The target is a DUF2442 domain-containing protein from Sphingobacteriaceae.

Target sequence: MGIIEIKDIQFIGNSAMMLFLSNDRTFIVPLDKFEKIAQLDAEQRADYEVIDGDSLSFLAIDDIYSIYELMGL

Starting nanobody, numbered sequentially like the target: QVQLVESGGGLAQAGGSLRLSCAASGRISGTIPMAWFRQPPGKEREFVAAGIWGEGSTYYADSVKGRFTISRDNAKNTVYLQMNSLKPEDTAVYYCAALERNPNGRGEALEYWGQGTQVTVSS

All structures and binding outcomes here are computed predictions, not measurements.

Would N102V, in the binder's CDR3, help or hurt the predicted interaction?

Result: Hurt, badly. The backbone of N102 hydrogen-bonds to target Q10, whereas the valine variant cannot be placed reliably. A branched side chain may distort the loop that presents this backbone.

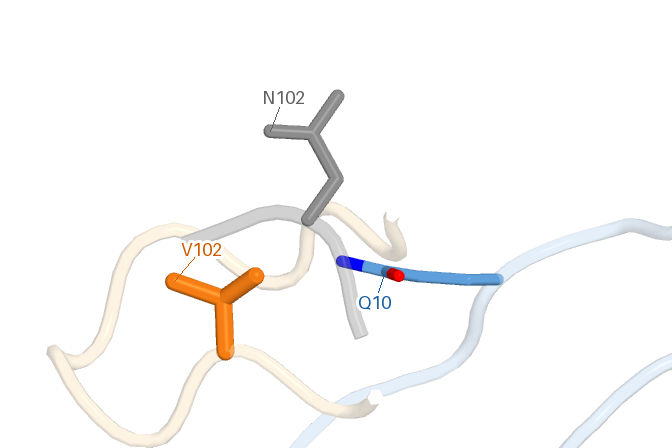
N102V overlaid on the earlier pose near target Q10, with the old side chain gray, the new one orange and target residues blue. Only one of the repeated predictions is pictured each time, with dashes for its possible hydrogen bonds; the description keeps to bonds found in a majority of the models.

How does the variant with Y59A in CDR2 and G105I in CDR3 stack up against the running best?

Result: Behind it in predicted binding. Y59 lies against target F27 and I28 and hydrogen-bonds to T26's backbone, while G105's backbone bonds to target Q10. The variant's pose is uncertain, and either the missing ring or the bulkier loop could be responsible.

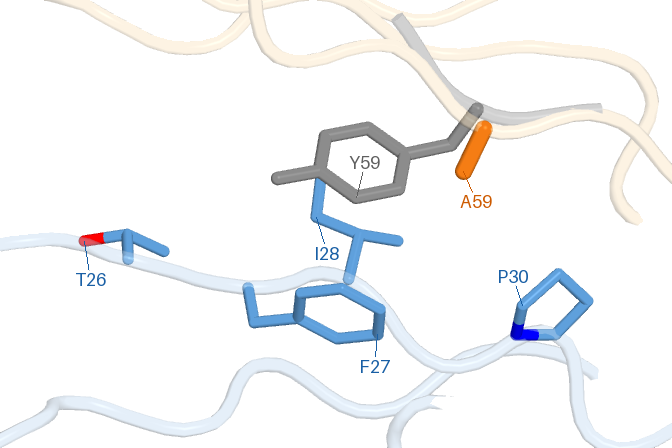
Y59A overlaid on the earlier pose, with target T26, F27 and I28.

Does the variant with CDR2 mutations E55L and Y59W retain less predicted affinity?

Result: No, about the same, and the starting design stays. Leucine still touches target R25, and tryptophan still covers F27 and I28. Both hydrogen bonds to target T26's backbone disappear, so nonpolar packing may compensate.

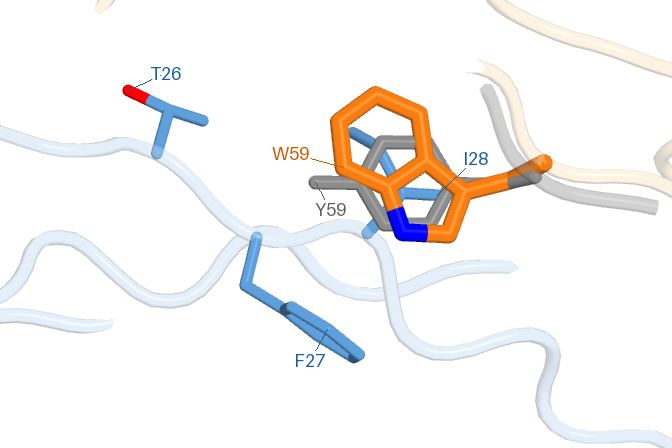
Y59W beside target T26, F27 and I28.

Do P33L in CDR1 and R101S in CDR3 compromise binding?

Result: Yes, predicted binding suffers severely. Binder P33 rests on target I28, while R101 forms a salt bridge with target D8 and leans on F20. Serine is probably too short to do either, but with two mutations and no dependable pose, the cause is unresolved.

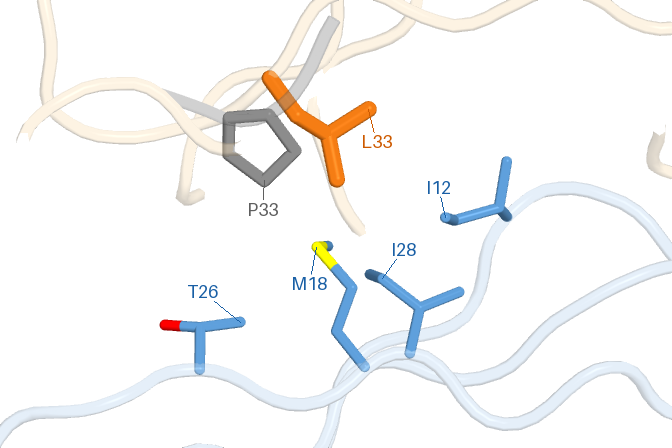
P33L among target I12, M18, T26 and I28.

Is the N102Q variant predicted to be a poorer binder than the running best?

Result: Yes, a poorer binder. Glutamine keeps the amide but adds a carbon, and the backbone bond to target Q10 vanishes. Binder P33, E44 and F47 also lose contacts, suggesting that the whole nanobody shifts.

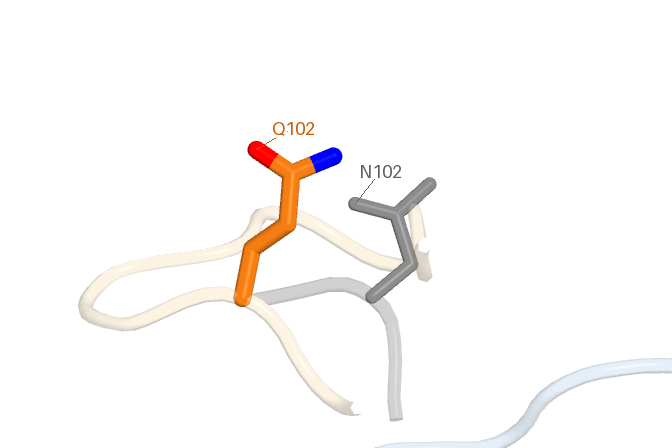
N102Q with the old binder overlaid on the new pose and no target residue near enough to draw.

Say we engineered G30S into CDR1 and R101Y into CDR3. Gain, loss or no real change?

Result: A predicted gain, and this becomes the running best. Tyrosine replaces the salt bridge to target D8 with a hydrogen bond, keeps the F20 contact and adds packing on Q10. It also removes a positive charge near target K7. Binder S30 makes no lasting contact, so tyrosine is the likelier contributor, though neither mutation is tested alone.

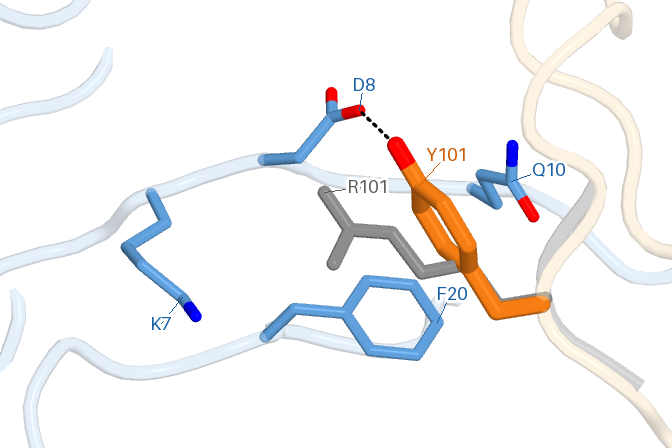
R101Y with target K7, D8, Q10 and F20.

Would I52V in CDR2, together with N102D, help or hurt?

Result: Hurt, according to the prediction. The smaller valine touches target I28 instead of T26, and aspartate only grazes target Q10, without asparagine's backbone bond. Either change could be costly.

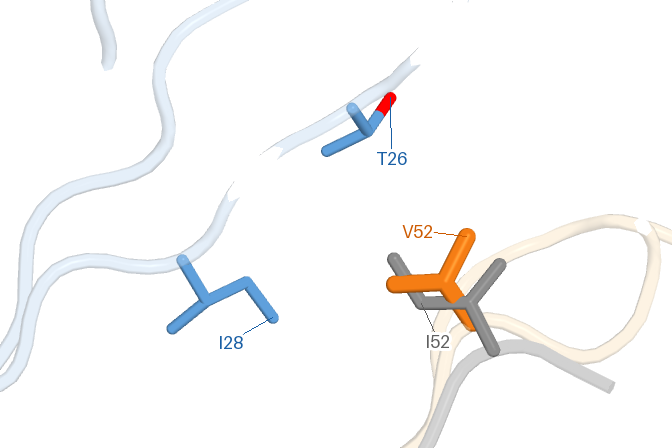
I52V beside target T26 and I28.

How does the variant with CDR3 mutations N102Q and G107N stack up?

Result: Behind the running best in modelled binding. Here Q102 keeps the bond to target Q10. N107 preserves the backbone pairing with target F11 and adds packing and a hydrogen bond at R45. These contacts do not explain the decline, although N102Q also hurt alone.

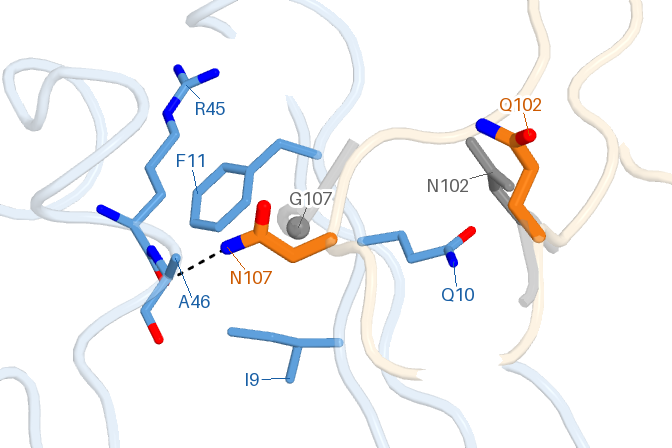
G107N and N102Q with target Q10, F11, R45 and A46.

Does the variant with Y59V and the CDR3 mutation A109M retain less predicted affinity?

Result: Yes, it retains less. Methionine keeps the backbone bond to target F11 and spreads over Q10, I12, M18 and F20. Valine, however, holds only target F27, giving up T26 and I28, and framework F47 loses target S15. Those losses may outweigh the new packing.

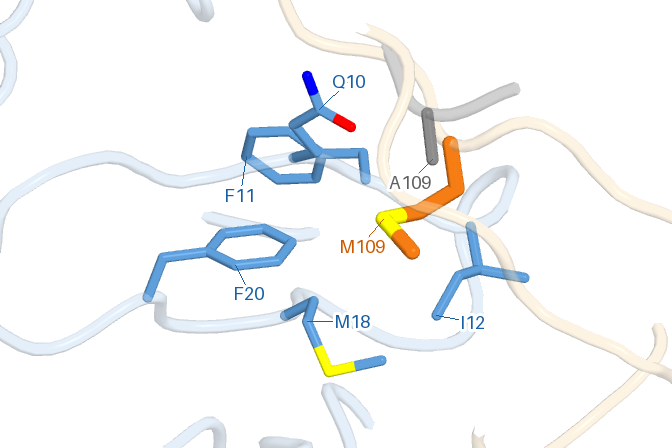
A109M with target Q10, F11, I12, M18 and F20.

Do I52S and G107V compromise binding?

Result: Yes, heavily in the prediction. Serine trades packing on target T26 for a hydrogen bond to its backbone, while binder E55 loses its own bond there. Valine keeps the target F11 pairing and reaches R45 and A46. The disturbed CDR2 seems the likelier cause.

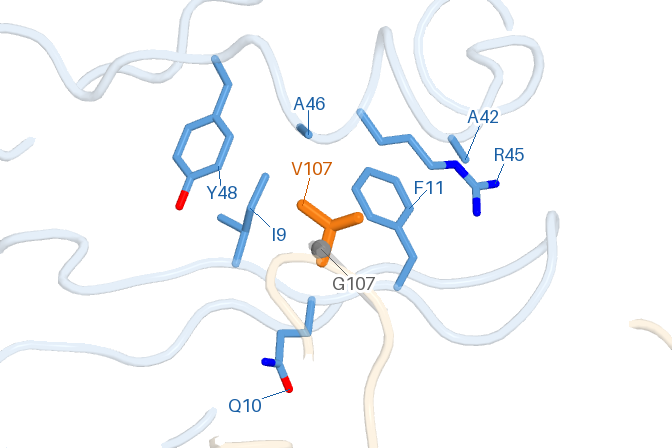
G107V near target F11, R45 and A46.

Is the E55Q variant predicted to be a poorer binder?

Result: No, a better binder, and the new running best. Glutamine keeps glutamate's contacts, adds a hydrogen bond from its backbone to target R25, and packs against T26. Binder I52 also reaches target I28. A neutral amide can both donate and accept hydrogen bonds, which may suit this exposed strand.

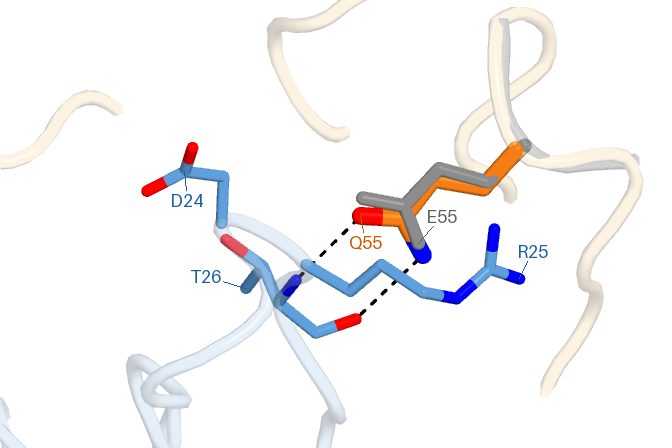
E55Q beside target D24, R25 and T26.

Say we engineered G107I and A109P into CDR3. Gain, loss or no real change?

Result: A predicted gain, and both are carried forward. Isoleucine keeps the backbone pairing with target F11 and lies against the helix at A42, R45 and A46. Proline, lacking a backbone NH, gives up alanine's F11 bond but contacts target Q10 and M18. Added packing and a stiffer loop may both contribute.

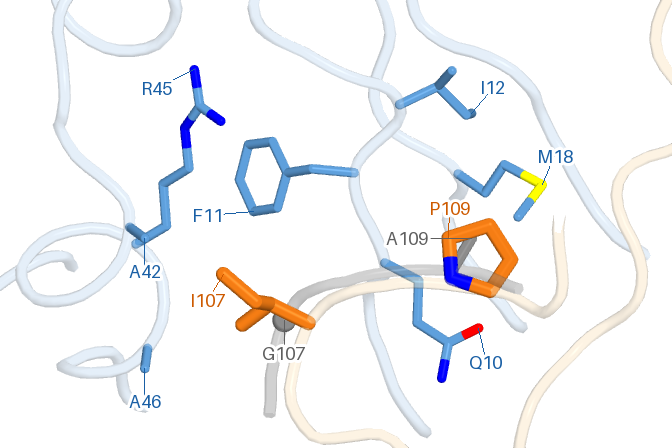
G107I and A109P with target Q10, F11, M18, A42, R45 and A46.

Would Y101L help or hurt the predicted interaction?

Result: Hurt, by a wide margin. Leucine touches target F20 but loses D8 and Q10, and binder L99 and P109 each lose a contact. This site appears to need reach and a polar tip, which tyrosine and arginine both offer.

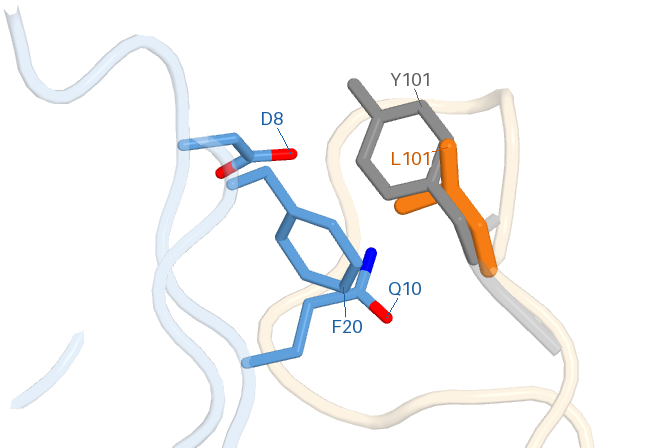
Y101L with target D8, Q10 and F20.

How does the variant with N102Q and P109T stack up?

Result: Far behind the running best in predicted binding. Both positions let go of target Q10, though threonine still touches M18. Binder I107 also loses its pairing with target F11, suggesting that CDR3 loosens more widely.

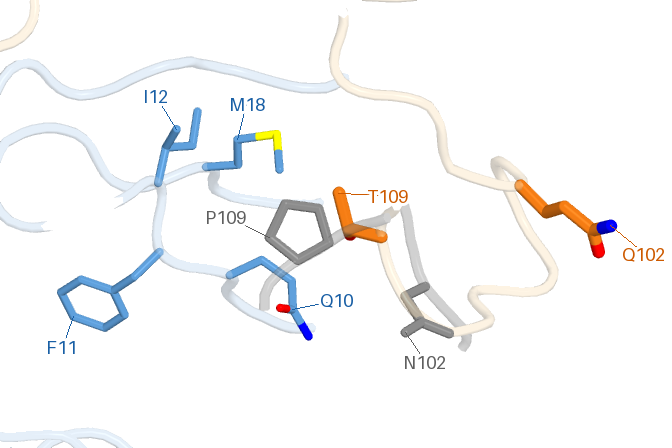
P109T and N102Q with target Q10, F11, I12 and M18.

Does the variant with Q55G and I107F retain less predicted affinity?

Result: Yes, far less, and no convincing pose emerges. Glycine removes the side chain that meets target R25 and T26, while phenylalanine may be too large beside the target's helix. Their effects cannot be separated.

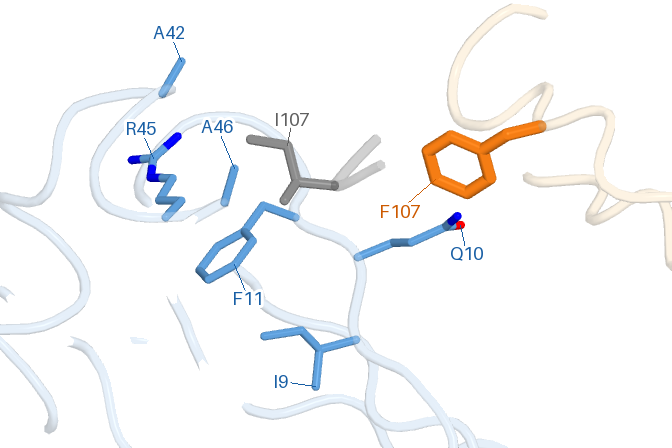
I107F overlaid on the earlier pose, near target F11, A42, R45 and A46.

Do the CDR3 mutations E100I and I107L compromise binding?

Result: Yes, predicted binding falls sharply, and the pose is uncertain. E100 only brushes target Q10, but might support the loop's shape. Leucine branches differently from isoleucine and may fit the target's helix less well.

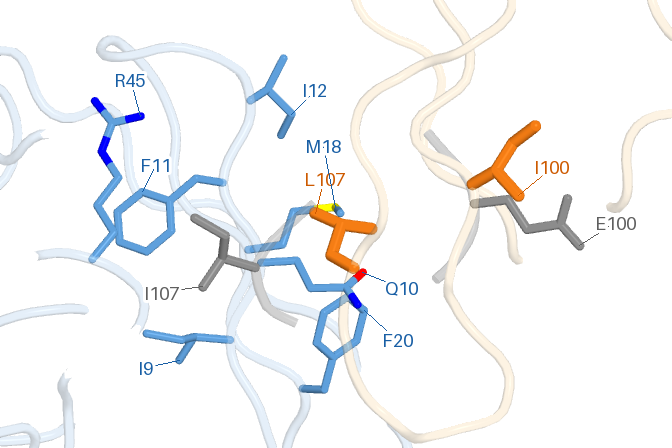
I107L and E100I overlaid on the earlier pose, with target Q10, F11 and R45.

Is the variant with CDR3 mutations L99K and G105S predicted to be a poorer binder?

Result: Yes, a poorer binder. Lysine keeps leucine's contacts with target I12 and M18 and bonds to F11's backbone, while serine, like glycine, hardly meets Q10. However, binder I107 loses target F11, A42 and R45. A charge on this nonpolar patch may displace the loop.

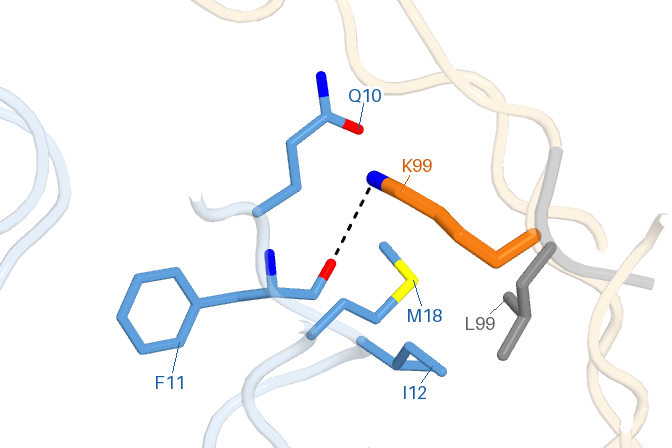
L99K with target Q10, F11, I12 and M18.

The overall best comes from the G107I and A109P round and also carries G30S, E55Q and R101Y. It is predicted to bind far better than the starting design, with a confidently modelled interface.

Final sequence: QVQLVESGGGLAQAGGSLRLSCAASGRISSTIPMAWFRQPPGKEREFVAAGIWGQGSTYYADSVKGRFTISRDNAKNTVYLQMNSLKPEDTAVYYCAALEYNPNGRIEPLEYWGQGTQVTVSS

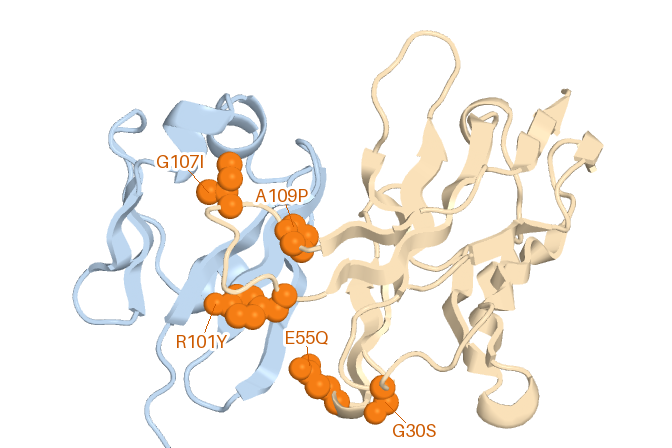
The final complex, with the target pale blue, the binder pale orange and mutated side chains as orange spheres.

The predictions favor a CDR3 that follows the target's strand from D8 to I12. That means tyrosine at binder 101 spanning target D8, Q10 and F20, asparagine at 102, and nonpolar L99 and P109 against target M18. Binder I107 pairs with target F11's backbone while packing on the helix.

In CDR2, they favor isoleucine at 52, glutamine at 55 and an aromatic ring at 59, together covering target R25 to I28. Binder P33 and framework F47 also hold target I28, and F37 and W113 cover target I12, though these framework positions go untested.

The clearest things to avoid, from single mutations, are valine or glutamine at binder 102 and leucine at 101. Paired mutations caution more tentatively against shrinking 52 or 59, putting a charge at 99, or replacing I107 with leucine or phenylalanine. New contacts at one position often come with losses at another, so judge each mutation across the whole interface.